Interviewer: Our target is an ATP/GTP-binding protein from Enterobacterales, possibly just one domain of it.

Target sequence: MDVKRYYDFHHRRGVIVESGKVSNLDAMDITAPYTPGALRGGSHVHVFSPNGERVSFTYNDHVMHELDPALDLRNVGVAAPFGPVNVQKQHPREYSGSHWCVLVSKTTPTPQPGSDEINRAYEEGWVGNHALAFIGDTLSPKGEKVPELFIVELPQDEAGWKVAGDAPLSVERKQPCPRHRVVSCSDV

Starting minibinder: HYYEDISVLVKDPDTGELEPYPVRLYTDAPVSEDERPARITLANGEVFLLWFDEDGEVALELLEQ

A model of the two together, with the target as the first chain:
Amino acid sequence: MDVKRYYDFHHRRGVIVESGKVSNLDAMDITAPYTPGALRGGSHVHVFSPNGERVSFTYNDHVMHELDPALDLRNVGVAAPFGPVNVQKQHPREYSGSHWCVLVSKTTPTPQPGSDEINRAYEEGWVGNHALAFIGDTLSPKGEKVPELFIVELPQDEAGWKVAGDAPLSVERKQPCPRHRVVSCSDV
Amino acid sequence: HYYEDISVLVKDPDTGELEPYPVRLYTDAPVSEDERPARITLANGEVFLLWFDEDGEVALELLEQ
Repeated sequence: MDVKRYYDFHHRRGVIVESGKVSNLDAMDITAPYTPGALRGGSHVHVFSPNGERVSFTYNDHVMHELDPALDLRNVGVAAPFGPVNVQKQHPREYSGSHWCVLVSKTTPTPQPGSDEINRAYEEGWVGNHALAFIGDTLSPKGEKVPELFIVELPQDEAGWKVAGDAPLSVERKQPCPRHRVVSCSDV
Repeated sequence: HYYEDISVLVKDPDTGELEPYPVRLYTDAPVSEDERPARITLANGEVFLLWFDEDGEVALELLEQ
């Protein structure tokens, strides 16, 4: 067993307890070719949408961390009740889940100055049941960090959700969840 | 040792709201009542025990009413 992998890997998951029953929120698949709708890393700061149907979370990608820790950037994701998501266990930390998870932010270690690209996403909060607000760290045209507010409208139905979930992580070349942004710097 | 940090989301039966409870479950220890269960005490006095079973799945037991 690779001792370094255990020290570099922090598993965090959501678990739902309802009516005396327990289930995993997210699924976890850290072995290529990965499972659509499953995460490849840890989630935390789980917050329900007002109607309790969706769960937002902060996310760090285990696979990107193993490749290069500088690529493991903080992102925001959402779990929706369009499961199950079944994972054939190939690693002890893999599991199936009840919710289909997608990432709703897209980050890069090198944001283009003056663009909408962000180095990390944080401070997420629900805006109704189908939109999520979060802070994203952009770079100004002069290269200074600027925390900006973003709002992402989420697909409401299962079909739209699962299309977004096919590309939750950039490494696998999948389409991310559609985003809708508030551009605050241009309103100076 | 080996562990998982878990957000346990408990649904309030009266309001439908979900409350998060952060717990840590260890994966490298024997499952026994004396050693393993994480405990969650709700505001109404209910106590849940959680642990990893022999198959690696999260198991739950309601301990108090």

How does this design sit?

Designer: Every structure and binding outcome here is computed, not measured. The binder's first strand pairs with a target strand, its Ser7, Leu9 and Lys11 making backbone hydrogen bonds to the target's Arg13, Val15 and Val17. Nonpolar side chains pack around this pairing, with a salt bridge at either end.

Interviewer: What happens with E4R? The binder's Glu4 forms one of those bridges, with the target's Arg13.

Designer: Predicted affinity is far lower, and no reliable pose emerges. Reversing the charge probably turns attraction to that arginine into repulsion.

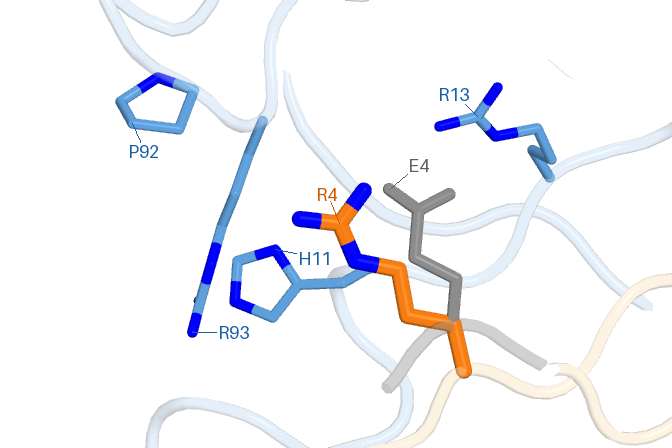
E4R near the target's His11 and Arg13, with the old side chain gray, the new one orange and target residues blue. Only one of the repeated predictions is pictured each time, with dashes for its possible hydrogen bonds; the text follows the consensus of the predictions, so the two can differ.

Interviewer: And I6Q? The binder's Ile6 lies against the target's Arg13 and Val15.

Designer: The modelled interaction gets much weaker, and the binder's placement becomes uncertain. Polar, flexible glutamine is probably a poor cover for valine and the hydrocarbon stretch of arginine.

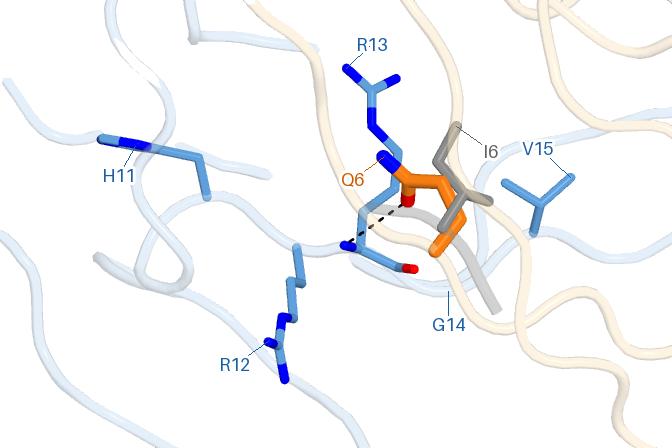
I6Q with target residues His11 through Val15.

Interviewer: In a binder loop, Tyr2 touches the target's Tyr6. What does Y2L do?

Designer: Predicted affinity hardly moves, so tyrosine stays. Leucine rests on the target's Arg5 instead, suggesting that the aromatic contact is dispensable.

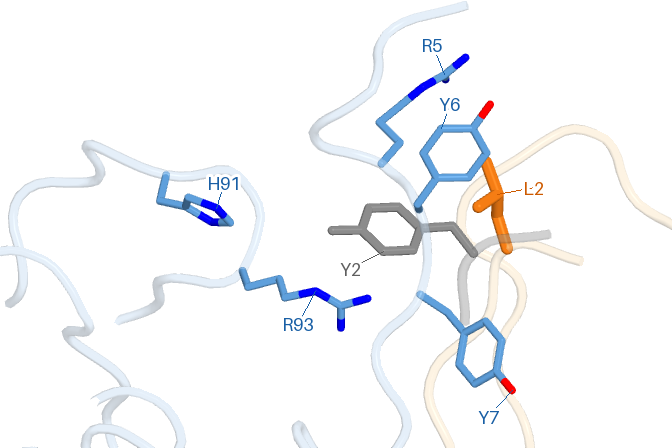
Y2L near the target's Arg5, Tyr6 and Tyr7.

Interviewer: How about L60T, in the binder's fifth strand? Leu60 covers the target's Val17, Gly20 and Val22.

Designer: That is disfavored by the calculation. Threonine retains only the Val22 contact, and is likely too short and polar to cover this hydrophobic patch.

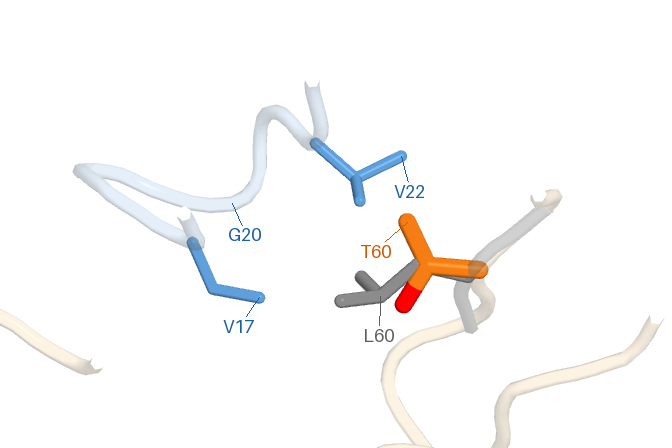
L60T facing the target's Val17, Gly20 and Val22.

Interviewer: The binder's Tyr3 has no consistent partner on the target. What comes of Y3E?

Designer: Predicted affinity is about the same, and the starting design remains the current lead. The new residue touches the target's Tyr6 and Tyr7 and hydrogen-bonds to Tyr7 and Arg93. Meanwhile the binder's Lys11 trades its salt bridge with the target's Glu18 for other contacts. Gains and losses may cancel.

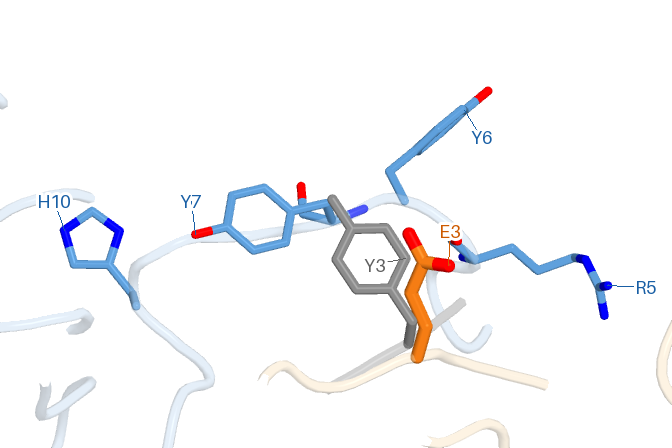
Y3E beside the target's Arg5, Tyr6, Tyr7 and His10.

Interviewer: What about E4P, again replacing the glutamate paired with the target's Arg13?

Designer: Predicted affinity decreases sharply, with no dependable binding arrangement. Both replacements remove the negative charge, which points to the salt bridge. Proline also lacks a backbone NH and may distort the strand.

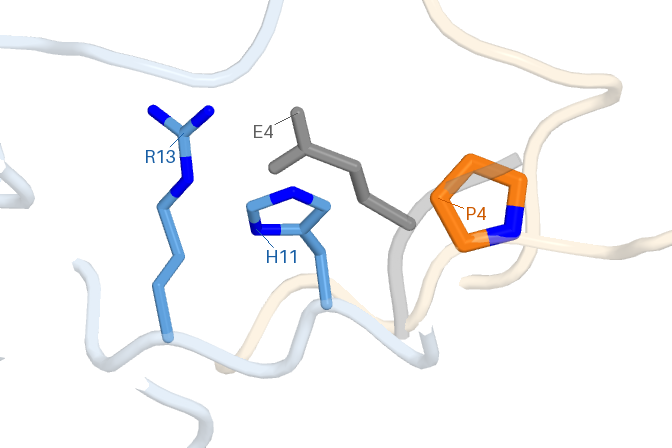
E4P laid onto the earlier design's pose, with the target's His11 and Arg13.

Interviewer: I6Y puts a ring where isoleucine meets the target's Arg13 and Val15. How does that fare?

Designer: It is strongly disfavored by the calculation, which cannot place the binder with confidence. Taken with glutamine, this suggests the site needs a compact, nonpolar side chain.

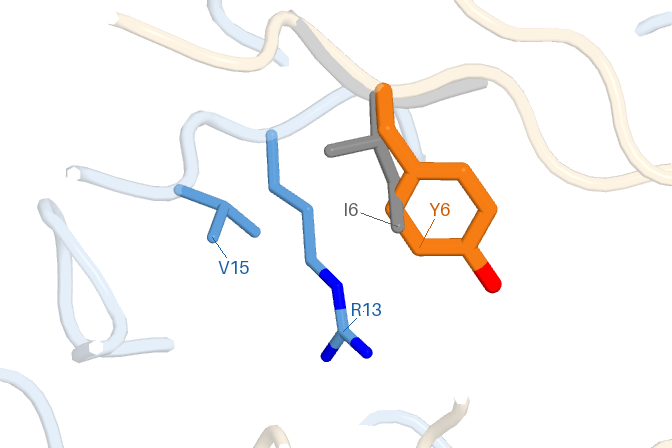
I6Y against the target's Arg13 and Val15.

Interviewer: Consider S7T. Besides its backbone pairing, the binder's Ser7 touches and hydrogen-bonds to the target's His46.

Designer: The modelled interaction gets stronger, and this becomes the current lead. Threonine keeps all of serine's contacts. Nearby, the binder's Val8 and Leu9 now pack against the target's Val15, and Leu9 also reaches the target's Leu25. Threonine branches at its beta carbon, which suits strands, so it may steady this segment while preserving the hydroxyl.

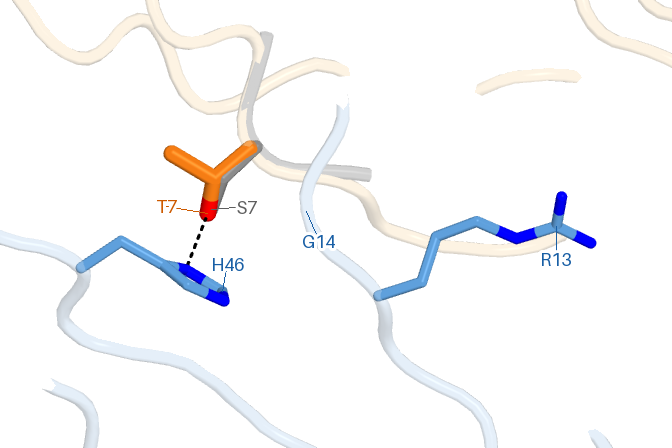
S7T with the target's Arg13, Gly14 and His46.

Interviewer: With Thr7 in place, what does D5E do? The binder's Asp5 leans on the target's Arg12.

Designer: Predicted affinity is essentially unchanged, so aspartate stays. Glutamate touches the target's Tyr7 as well as Arg12, but the extra reach apparently adds little.

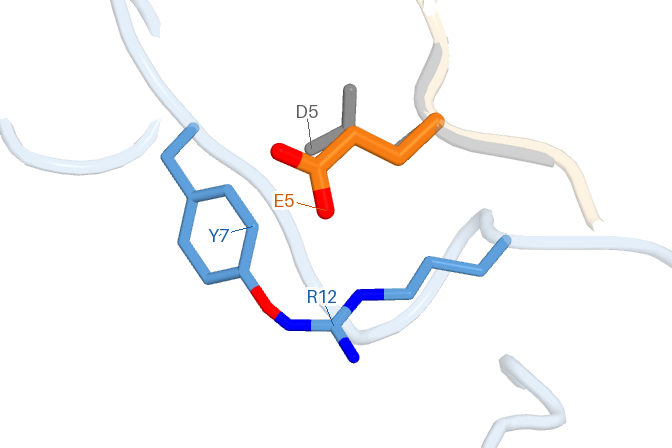
D5E near the target's Tyr7 and Arg12.

Interviewer: And A59L, where the binder's alanine only grazes the target's Val22?

Designer: Predicted affinity decreases, so alanine is retained. Leucine gets no better hold on Val22, and the binder's Leu9 loses contact with the target's Val15. The bulk may shift neighboring packing, though the contacts don't show how.

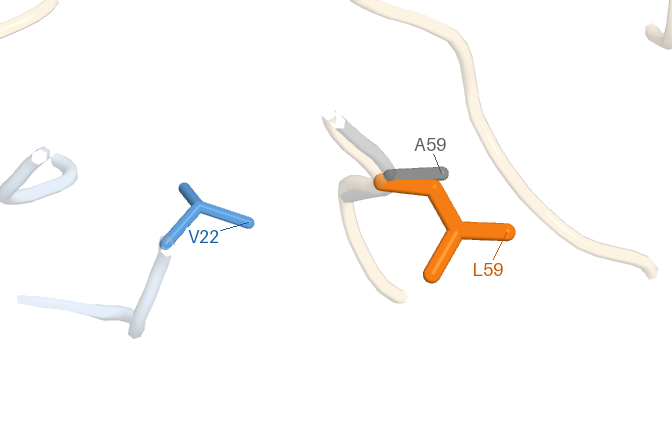
A59L beside the target's Val22.

Interviewer: In the binder's second strand, Pro20 just brushes the target's His46. What happens with P20T?

Designer: Predicted affinity is higher, and the current lead now carries both S7T and P20T. Thr20 packs against the target's Phe48. Elsewhere, the binder's Glu4 gains contact with the target's His11, while the binder's own Phe48 moves from the target's Val17 to Gly20. The new packing may help, as may restoring a backbone NH within a strand.

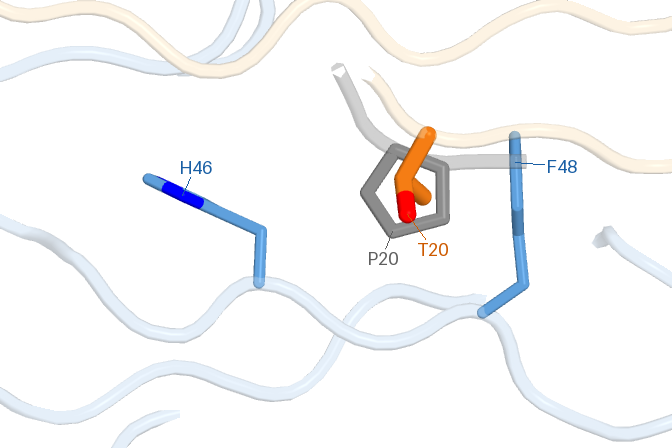
P20T with the target's His46 and Phe48.

Interviewer: What does L50F add? The binder's Leu50, in its fourth strand, makes no lasting target contact.

Designer: The modelled interaction is about as strong as before, so leucine stays. The ring reaches the target's Val17, but the binder's Ile6 and Val58 lose the target's Val15 and Val22, respectively. One hydrophobic contact seems to be traded for others.

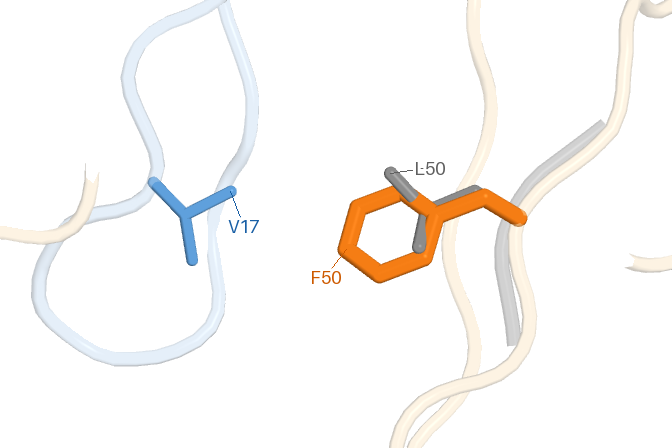
L50F near the target's Val17.

Interviewer: How does P13T fare? That binder loop proline rests on the target's Ser19.

Designer: The calculation neither favors nor disfavors it, and proline remains. Threonine hydrogen-bonds to Ser19 and touches the target's Glu18. Such a bond may merely replace one with water.

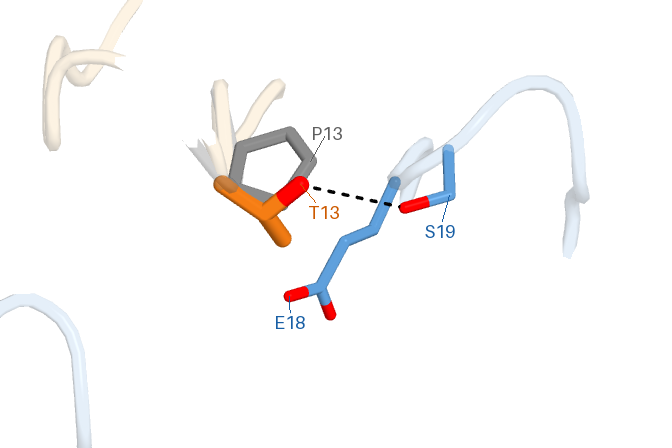
P13T beside the target's Glu18 and Ser19.

Interviewer: What about D5E on the current lead, where the binder's Asp5 now forms a salt bridge with the target's Arg12?

Designer: Again, predicted affinity holds level, and the mutation is not kept. Glutamate preserves the bridge and touches the target's Tyr7. Either acid seems to serve.

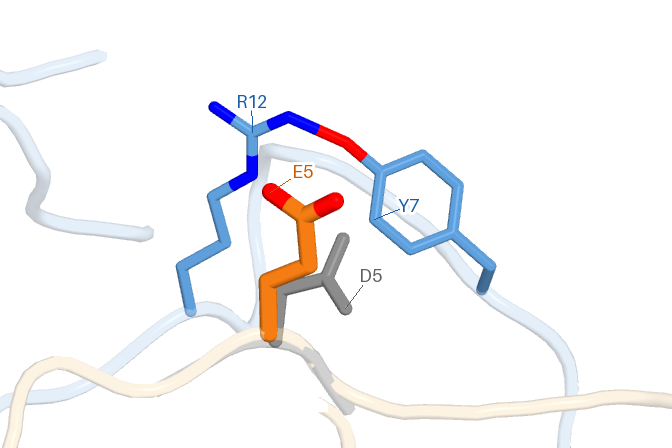
D5E in the design carrying both threonines, with the target's Tyr7 and Arg12.

Interviewer: And I6V, shortening the side chain that sits on the target's Arg13 and Val15?

Designer: Predicted affinity shows no real change, so isoleucine stays. Valine keeps both contacts. Unlike glutamine and tyrosine, it is aliphatic and beta-branched like isoleucine, which is probably what matters.

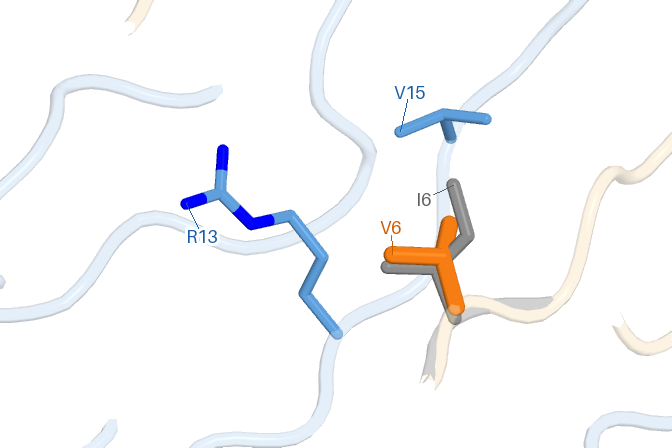
I6V against the target's Arg13 and Val15.

Interviewer: Which design is best overall?

Designer: The one with S7T and P20T. Its predicted affinity is far higher than the starting design's, and its interface is modelled with confidence.

Final sequence: HYYEDITVLVKDPDTGELETYPVRLYTDAPVSEDERPARITLANGEVFLLWFDEDGEVALELLEQ

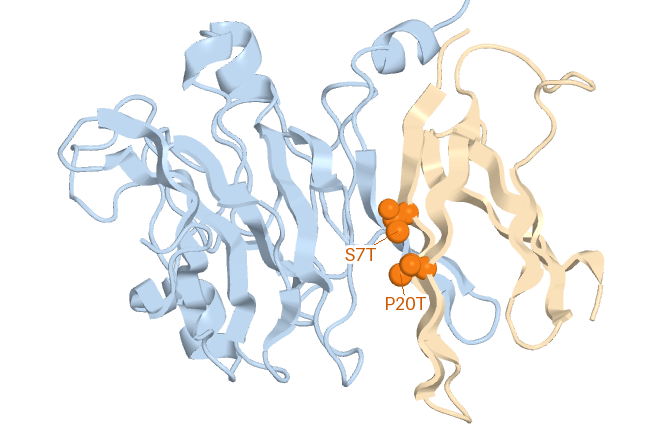
The final complex, with the target pale blue, the binder pale orange and the side chains that differ from the start as orange spheres.

Interviewer: So what does this target want from a binder?

Designer: The predictions favor a strand paired along the target's Arg13 to Val17. On the binder, they favor glutamate at position 4 for the target's Arg13, isoleucine or valine at 6 over the target's Val15, and threonine at 7 beside the target's His46. Either acid fits position 5. The binder's Leu9 and Lys11 continue the pairing, with Leu9 making broad hydrophobic contact, though neither was varied. Beyond that strand, the predictions favor threonine at binder position 20 against the target's Phe48, and leucine at 60 across the target's Val17 and Val22.

They argue against arginine or proline at binder position 4, polar or bulky aromatic residues at 6, enlarging Ala59 to leucine, and a small polar residue at 60. The new contacts made from positions 2, 3, 13 and 50 bring no clear predicted gain.